# Antibody Fv contacts with the tail terminator

Target, the tail terminator: MPVAFTDLFNEALDDLAASLTTITGLQVVTDPRNLVAPCAFIDAPTFTVYSNNVVEMTFPIRMITLGPGNLDAQRSLLNLASKVVTKKIGVTDGRPTIALIGGSELPAYDLTITLQTQATA

Starting Fv: VH: QVQLVQSGAEVKKPGASVKVSCKASGYTFTGHDISWVRQAPGQGLEWMGWINAYDGKTSYNQKLQGRVTMTTDTSTSTAYMELRSLRSDDTAVYYCARPGVLSPTSFAYWGQGTLVTVSS VL: DIVMTQSPDSLAVSLGERATINCKSSQSLFDSEKGIDYLTWYQQKPGQPPKLLIYWADQRESGVPDRFSGSGSGTDFTLTISSLQAEDVAVYYCQSYHDGRWTFGQGTKLEIK

This is the structural model for those sequences.
Amino acid sequence: MPVAFTDLFNEALDDLAASLTTITGLQVVTDPRNLVAPCAFIDAPTFTVYSNNVVEMTFPIRMITLGPGNLDAQRSLLNLASKVVTKKIGVTDGRPTIALIGGSELPAYDLTITLQTQATA
Amino acid sequence: QVQLVQSGAEVKKPGASVKVSCKASGYTFTGHDISWVRQAPGQGLEWMGWINAYDGKTSYNQKLQGRVTMTTDTSTSTAYMELRSLRSDDTAVYYCARPGVLSPTSFAYWGQGTLVTVSS
Amino acid sequence: DIVMTQSPDSLAVSLGERATINCKSSQSLFDSEKGIDYLTWYQQKPGQPPKLLIYWADQRESGVPDRFSGSGSGTDFTLTISSLQAEDVAVYYCQSYHDGRWTFGQGTKLEIK
Repeated sequence: MPVAFTDLFNEALDDLAASLTTITGLQVVTDPRNLVAPCAFIDAPTFTVYSNNVVEMTFPIRMITLGPGNLDAQRSLLNLASKVVTKKIGVTDGRPTIALIGGSELPAYDLTITLQTQATA
Repeated sequence: QVQLVQSGAEVKKPGASVKVSCKASGYTFTGHDISWVRQAPGQGLEWMGWINAYDGKTSYNQKLQGRVTMTTDTSTSTAYMELRSLRSDDTAVYYCARPGVLSPTSFAYWGQGTLVTVSS
Repeated sequence: DIVMTQSPDSLAVSLGERATINCKSSQSLFDSEKGIDYLTWYQQKPGQPPKLLIYWADQRESGVPDRFSGSGSGTDFTLTISSLQAEDVAVYYCQSYHDGRWTFGQGTKLEIK
């Protein structure tokens, strides 16, 4: 019976979202149709298959703010990024960017999270 | 909901074999390894080995001296652990366990345990 | 083989007070590439399987109350219960992962004083 990669990806996505939802002030979105600032959007992963059921997944996370409702939009994004890094869920890098939501350009920060199924690879 | 449901308690004589089953539900069985862990009465936990549910590869704790065989039946989503040449010190509760996706080095899901009593 | 040693073997703590359990491994559990310590804490109540509390030394599993926290790195790790509740009476185990093997500590029994 083949491995159902959809189930692996969905379980990883759901668990990742649940972990991030514990961060105060961070609203997590996994469906791009529900994208509303401010939020952390977990996008579809890229992946590498090492064996049949051992998969390394790399999730892009885009944190988006409303802009000048904060003391400093960039500092607000960095504070949220710091909280995400504290979860120790495999954040490998981060970079500032701009998100386009409903035709508006909003301040954003992209994080990359890498995780692997199965410890036995 | 991930569930691991194990077979019932067993009483065996020294020298016999026991085969414990672990039926998985709530996830794609072939997508995750199953580990077996035992606990002698009043004592700590001992990892016995794992089986890859997709390809059947195994790795065993060498302390079991080649007496253990782990298998799966993917058509019934069931893992099996067989322990041969039983001794009285094999009396224990035997658990199956599955790792978490975020924490593949930890066991997030456990069966209810199966008591195996080895007595003369 | 890694040896996991917990201390104390048992302790009694009054309701609402802090409980501290230590775990030492014979080898470093730190993965410098990933920044992760492969140390897990479990809670086990009588007649029940172990329950995952903390993974990677300090990451709380979903649904675990926030009074449970883990700390430490390398070879020395601590589980802390900040305000002990009656339902926290259990045996607590640390567990290492190293090179495809899992090893448990001997356990620490926690009781109400």

The site comprises a helical face bearing Asp7, Leu8, Glu11 and Asp15, a patch at Asn52 and Asn53, the stretch from Thr86 to Ile89, and the C-terminal tail. Binder residues are labelled HC (heavy chain) or LC (light chain) and numbered sequentially along each; unlabelled residues are the target's. All structures and binding effects are computed, not measured, and may be mistaken. Each variant is compared with the template, the best design up to that point.

## CDR-H2 and the third loops

Should HC Y54G and HC Y109F be made, predicted recognition deteriorates sharply. HC Tyr54 lies against Met1, Pro2, Val3, Asn52 and Asn53, whereas HC Tyr109 only grazes Glu11. The variant cannot be placed reliably, but removing a broadly contacting ring is a plausible cause.

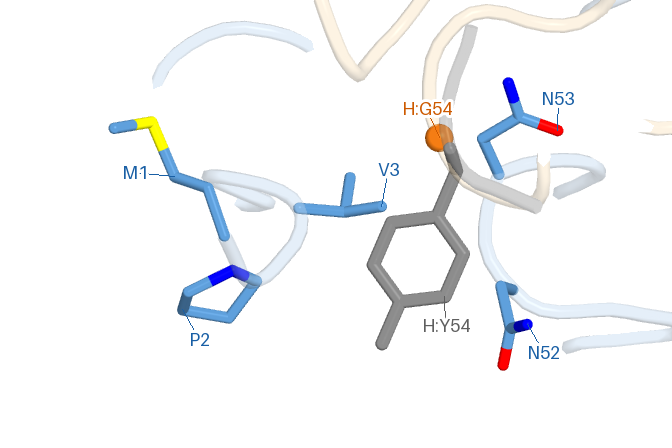
HC Y54G, overlaid on the template pose beside Met1 to Val3, Asn52 and Asn53, with the old side chain gray, the new orange and target residues blue. In every panel, a dashed line is a polar contact in that particular model; the text follows the consensus of the predictions, so the two can differ.

For HC G100R with LC G100K, the model indicates improved binding. Neither glycine touches the target consistently. HC Arg100 forms a salt bridge with Asp15, and LC Lys100 just reaches Thr120 and Ala121, although LC Asp58 loses its bridge to Lys88. The new charge pair may account for the gain; both substitutions enter the template.

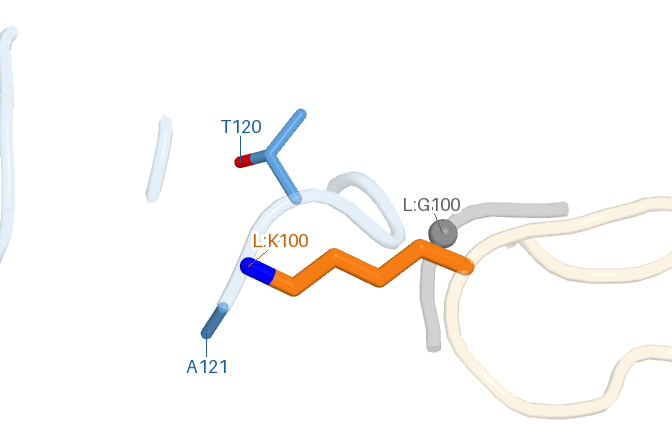
LC G100K beside Thr120 and Ala121.

When HC V101L and LC Y97Q are introduced, modelled binding is greatly weakened. HC Val101 rests on Glu11, Ala12 and Asp15, while LC Tyr97 covers Ala119 and hydrogen-bonds to its backbone. No dependable pose emerges. Leucine may crowd the helix, and glutamine offers no ring to the tail.

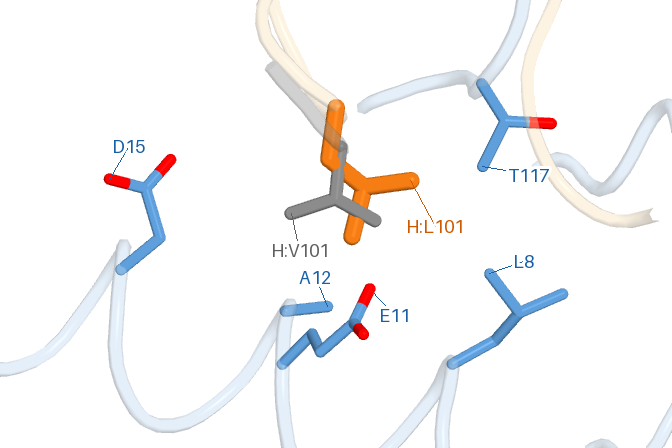
HC V101L among Leu8, Glu11, Ala12, Asp15 and Thr117.

## CDR-H1 and the asparagine patch

The binder next receives HC G31Y and HC P99G, and the predicted outcome is an improvement. HC Tyr31 trades the glycine's backbone hydrogen bond to Gln118 for contact with Ala4, Phe5, Leu8 and Asn53, a largely nonpolar surface suited to a ring. HC Gly99 gives up only a marginal contact with Gln118. The pose shifts, so loop flexibility may also contribute. Both substitutions are carried forward.

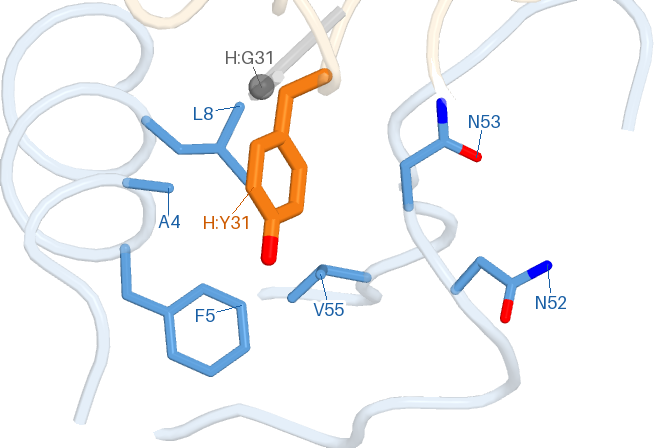
HC G31Y near Ala4, Phe5, Leu8, Asn52, Asn53 and Val55.

With HC Y54E and LC D58E, recognition is expected to deteriorate markedly. HC Glu54 hydrogen-bonds to Asn52 but lacks the tyrosine's contact with Asn53. The salt bridge from LC Asp58 to Lys88, present again in this template, survives with glutamate. Suspicion therefore falls on the lost ring, as in the HC Gly54 variant.

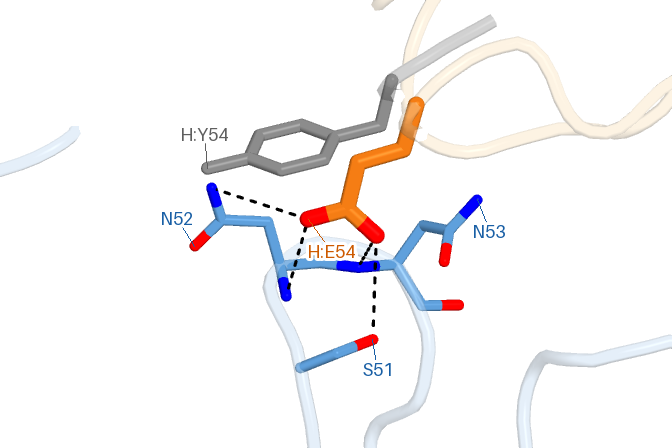
HC Y54E beside Ser51, Asn52 and Asn53.

Model output for HC Y31K with LC Y55L shows impaired binding. HC Lys31 hydrogen-bonds to Asn52 and Asn53 and still meets Phe5, but leaves Ala4 and Leu8. In the framework, LC Leu55 loses the tyrosine's faint contact with Ser19. The added polar bonds may be poor compensation for uncovering Leu8.

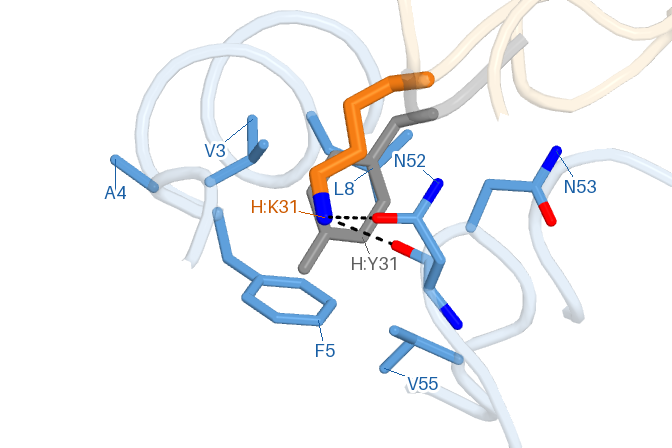
HC Y31K among Val3, Ala4, Phe5, Leu8, Asn52, Asn53 and Val55.

## The helical face and its margins

When HC Y27H and LC Y55H are introduced, predicted binding is much weakened. HC Tyr27 brushes Asp7 and Glu11, and its replacement only Glu11; LC His55 loses touch with Ser19. Such slight contacts do not explain the result. Backbone hydrogen bonds to Asn53 and Gln118 disappear elsewhere, suggesting that the tyrosines may support neighbouring loops.

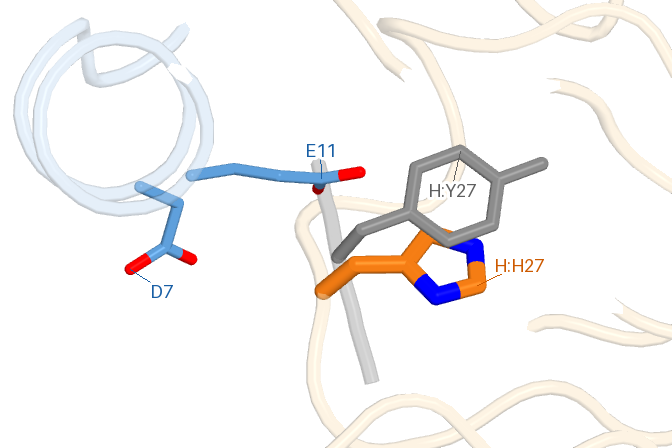
HC Y27H beside Asp7 and Glu11.

Another variant combines HC D33Y and HC R98K, and the computed outcome is a steep decline. HC Asp33 hydrogen-bonds to Thr120 and, through its backbone, to Gln118; tyrosine merely skims Gln118. HC Lys98 keeps the positive charge but not the arginine's salt bridge to Glu11, perhaps for want of reach. Two polar anchors are lost together, and the pose moves.

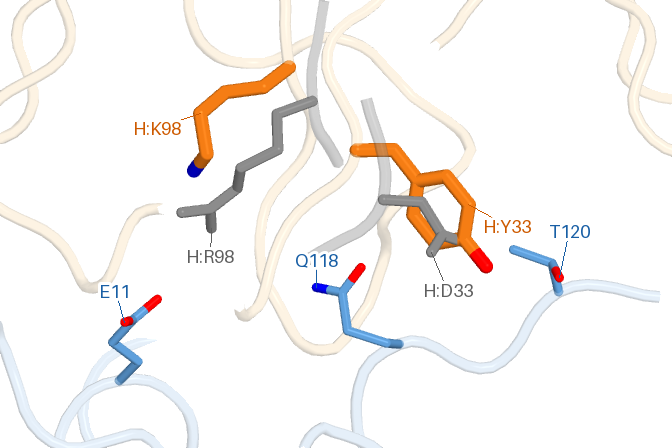
HC D33Y and HC R98K with Glu11, Gln118 and Thr120.

Should HC Y109T and LC G35R be made, modelled recognition deteriorates severely. HC Thr109 drops the tyrosine's slight contact with Glu11, while LC Arg35 grazes Val91 as well as Lys88, which the glycine already approached. The pose shifts, and HC Thr28 loses its hydrogen bond to Asp7. Repulsion from Lys88 or poorer support for CDR-H3 could be responsible.

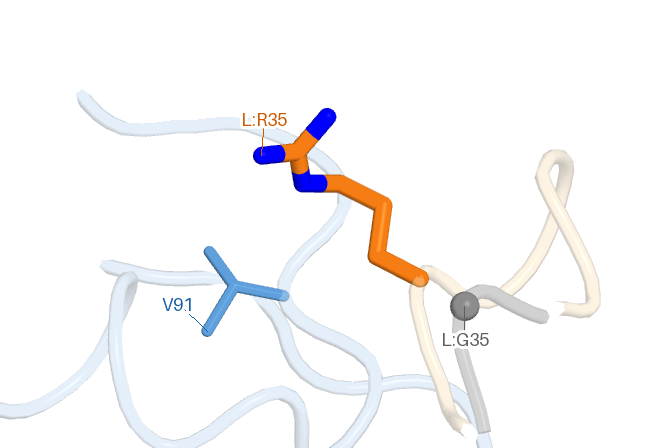
LC G35R near Val91.

For HC T28H with HC R100Y, the model indicates heavily impaired binding. HC Thr28 touches Ala4 and hydrogen-bonds to Asp7, and HC Arg100 pairs with Asp15. The variant's position is uncertain, but tyrosine cannot form that salt bridge, and histidine may be too bulky to replace the threonine.

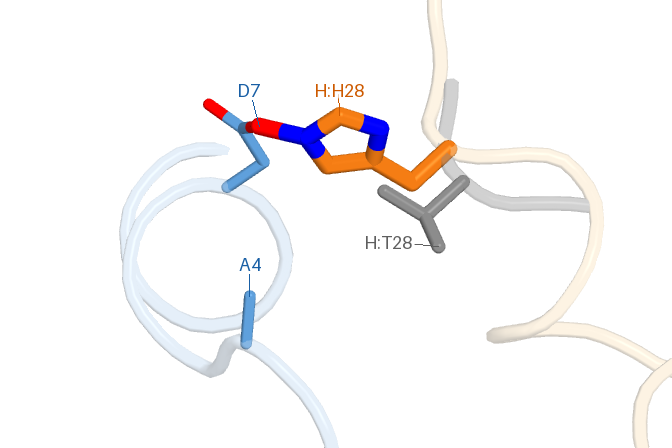
HC T28H beside Ala4 and Asp7.

## The CDR-H3 tip and the C-terminal tail

When HC L102H and LC Y97F are introduced, predicted binding is essentially unchanged, and the template stands. HC His102 preserves the leucine's contact and backbone hydrogen bond with Asp15, while exchanging Ile89 for Leu16. LC Phe97 still covers Ala119 but cannot hydrogen-bond to it. Unless the effects cancel, the tyrosine hydroxyl appears dispensable.

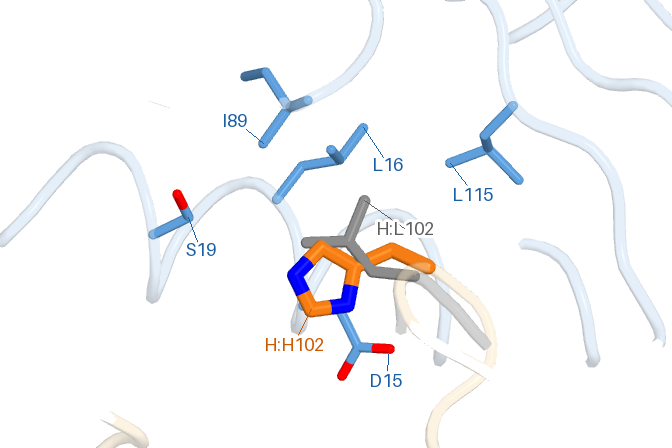
HC L102H among Asp15, Leu16, Ser19, Ile89 and Leu115.

HC T30H and HC L102N are then made together, and the modelled outcome is a large decline. In the template, HC Thr30 bonds to Asn53 through its backbone, and HC Leu102 sits against Asp15 and Ile89. No credible pose is obtained. Asparagine may cover this partly hydrophobic site less well than leucine or histidine, though HC His30 could equally be at fault.

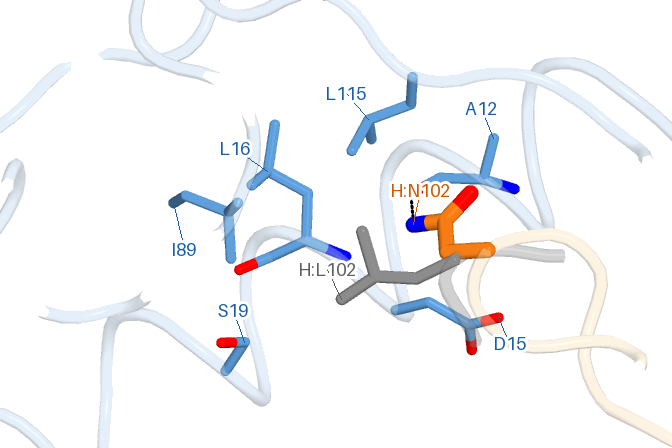
HC L102N among Ala12, Asp15, Leu16, Ser19, Ile89 and Leu115.

With LC D58E and LC Y97L, recognition is expected to deteriorate. LC Leu97 contacts Ala121 instead, abandoning both the tyrosine's contact and its hydrogen bond with Ala119. LC Glu58 this time makes no bridge to Lys88. Alongside the glutamine and phenylalanine variants, this suggests that Ala119 favors an aromatic partner, although the lost bridge may contribute.

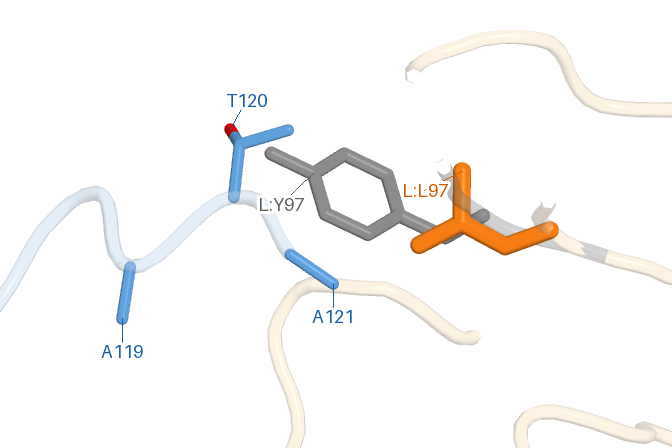
LC Y97L beside Ala119, Thr120 and Ala121.

## The junction of CDR-H1 and CDR-H2

Model output for HC Y31H with HC D55N shows improved binding. HC His31 releases Ala4 and Asn53 but keeps Phe5 and Leu8, apparently the important part of the tyrosine's footprint. HC Asn55 hydrogen-bonds to Asn52, which the aspartate scarcely reached, perhaps because an amide can donate as well as accept. HC Thr28 and HC Asn52 also gain hydrogen bonds, to the Ala4 backbone and Gln118 respectively. Both substitutions are retained.

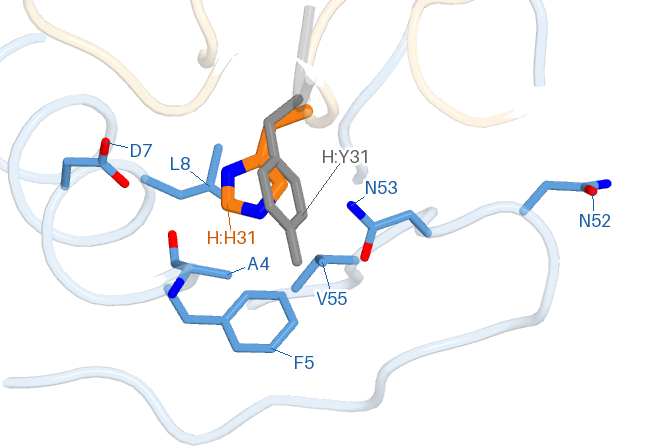
HC Y31H among Ala4, Phe5, Asp7, Leu8, Asn52, Asn53 and Val55.

## What the predictions favor

This last variant is the best overall, with a confidently modelled interface and far better predicted binding than the starting Fv. It carries HC G31H, HC D55N, HC P99G, HC G100R and LC G100K.

Final Fv: VH: QVQLVQSGAEVKKPGASVKVSCKASGYTFTHHDISWVRQAPGQGLEWMGWINAYNGKTSYNQKLQGRVTMTTDTSTSTAYMELRSLRSDDTAVYYCARGRVLSPTSFAYWGQGTLVTVSS VL: DIVMTQSPDSLAVSLGERATINCKSSQSLFDSEKGIDYLTWYQQKPGQPPKLLIYWADQRESGVPDRFSGSGSGTDFTLTISSLQAEDVAVYYCQSYHDKRWTFGQGTKLEIK

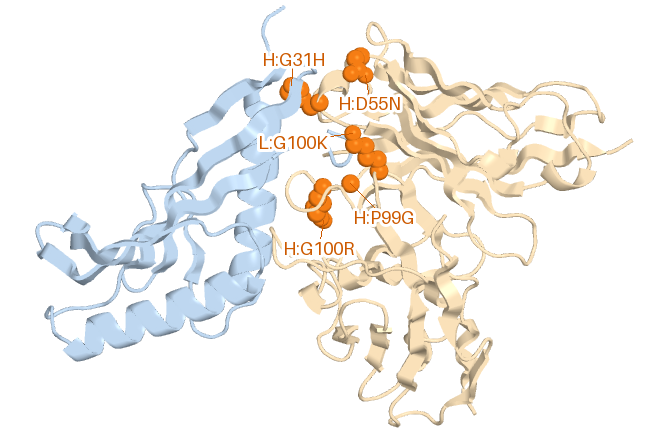
The final complex, with the target pale blue, the binder pale orange and side chains that differ from the start as orange spheres.

Because substitutions come in pairs, individual preferences remain inferences. On the helix, the predictions favor HC Arg98 and HC Arg100 opposite Glu11 and Asp15, a small hydrogen-bonding HC Thr28 at Asp7, and a ring at HC 31 over Phe5 and Leu8. The CDR-H3 tip is suited by compact HC Val101, followed by leucine or histidine at HC 102.

The asparagine patch favors HC Tyr54 and the amide of HC Asn55. The tail favors an aromatic residue at LC 97 against Ala119, with HC Asp33 and LC Lys100 hydrogen-bonding to Thr120, while LC Asp58 complements Lys88.

The predictions argue against removing the rings at HC 31, HC 54 or LC 97, replacing either arginine, or enlarging HC Thr28, HC Asp33 or HC Val101. HC Tyr27, HC Tyr109 and LC Tyr55 also seem best left alone: they hardly meet the target, yet every variant that alters one is predicted to bind less well.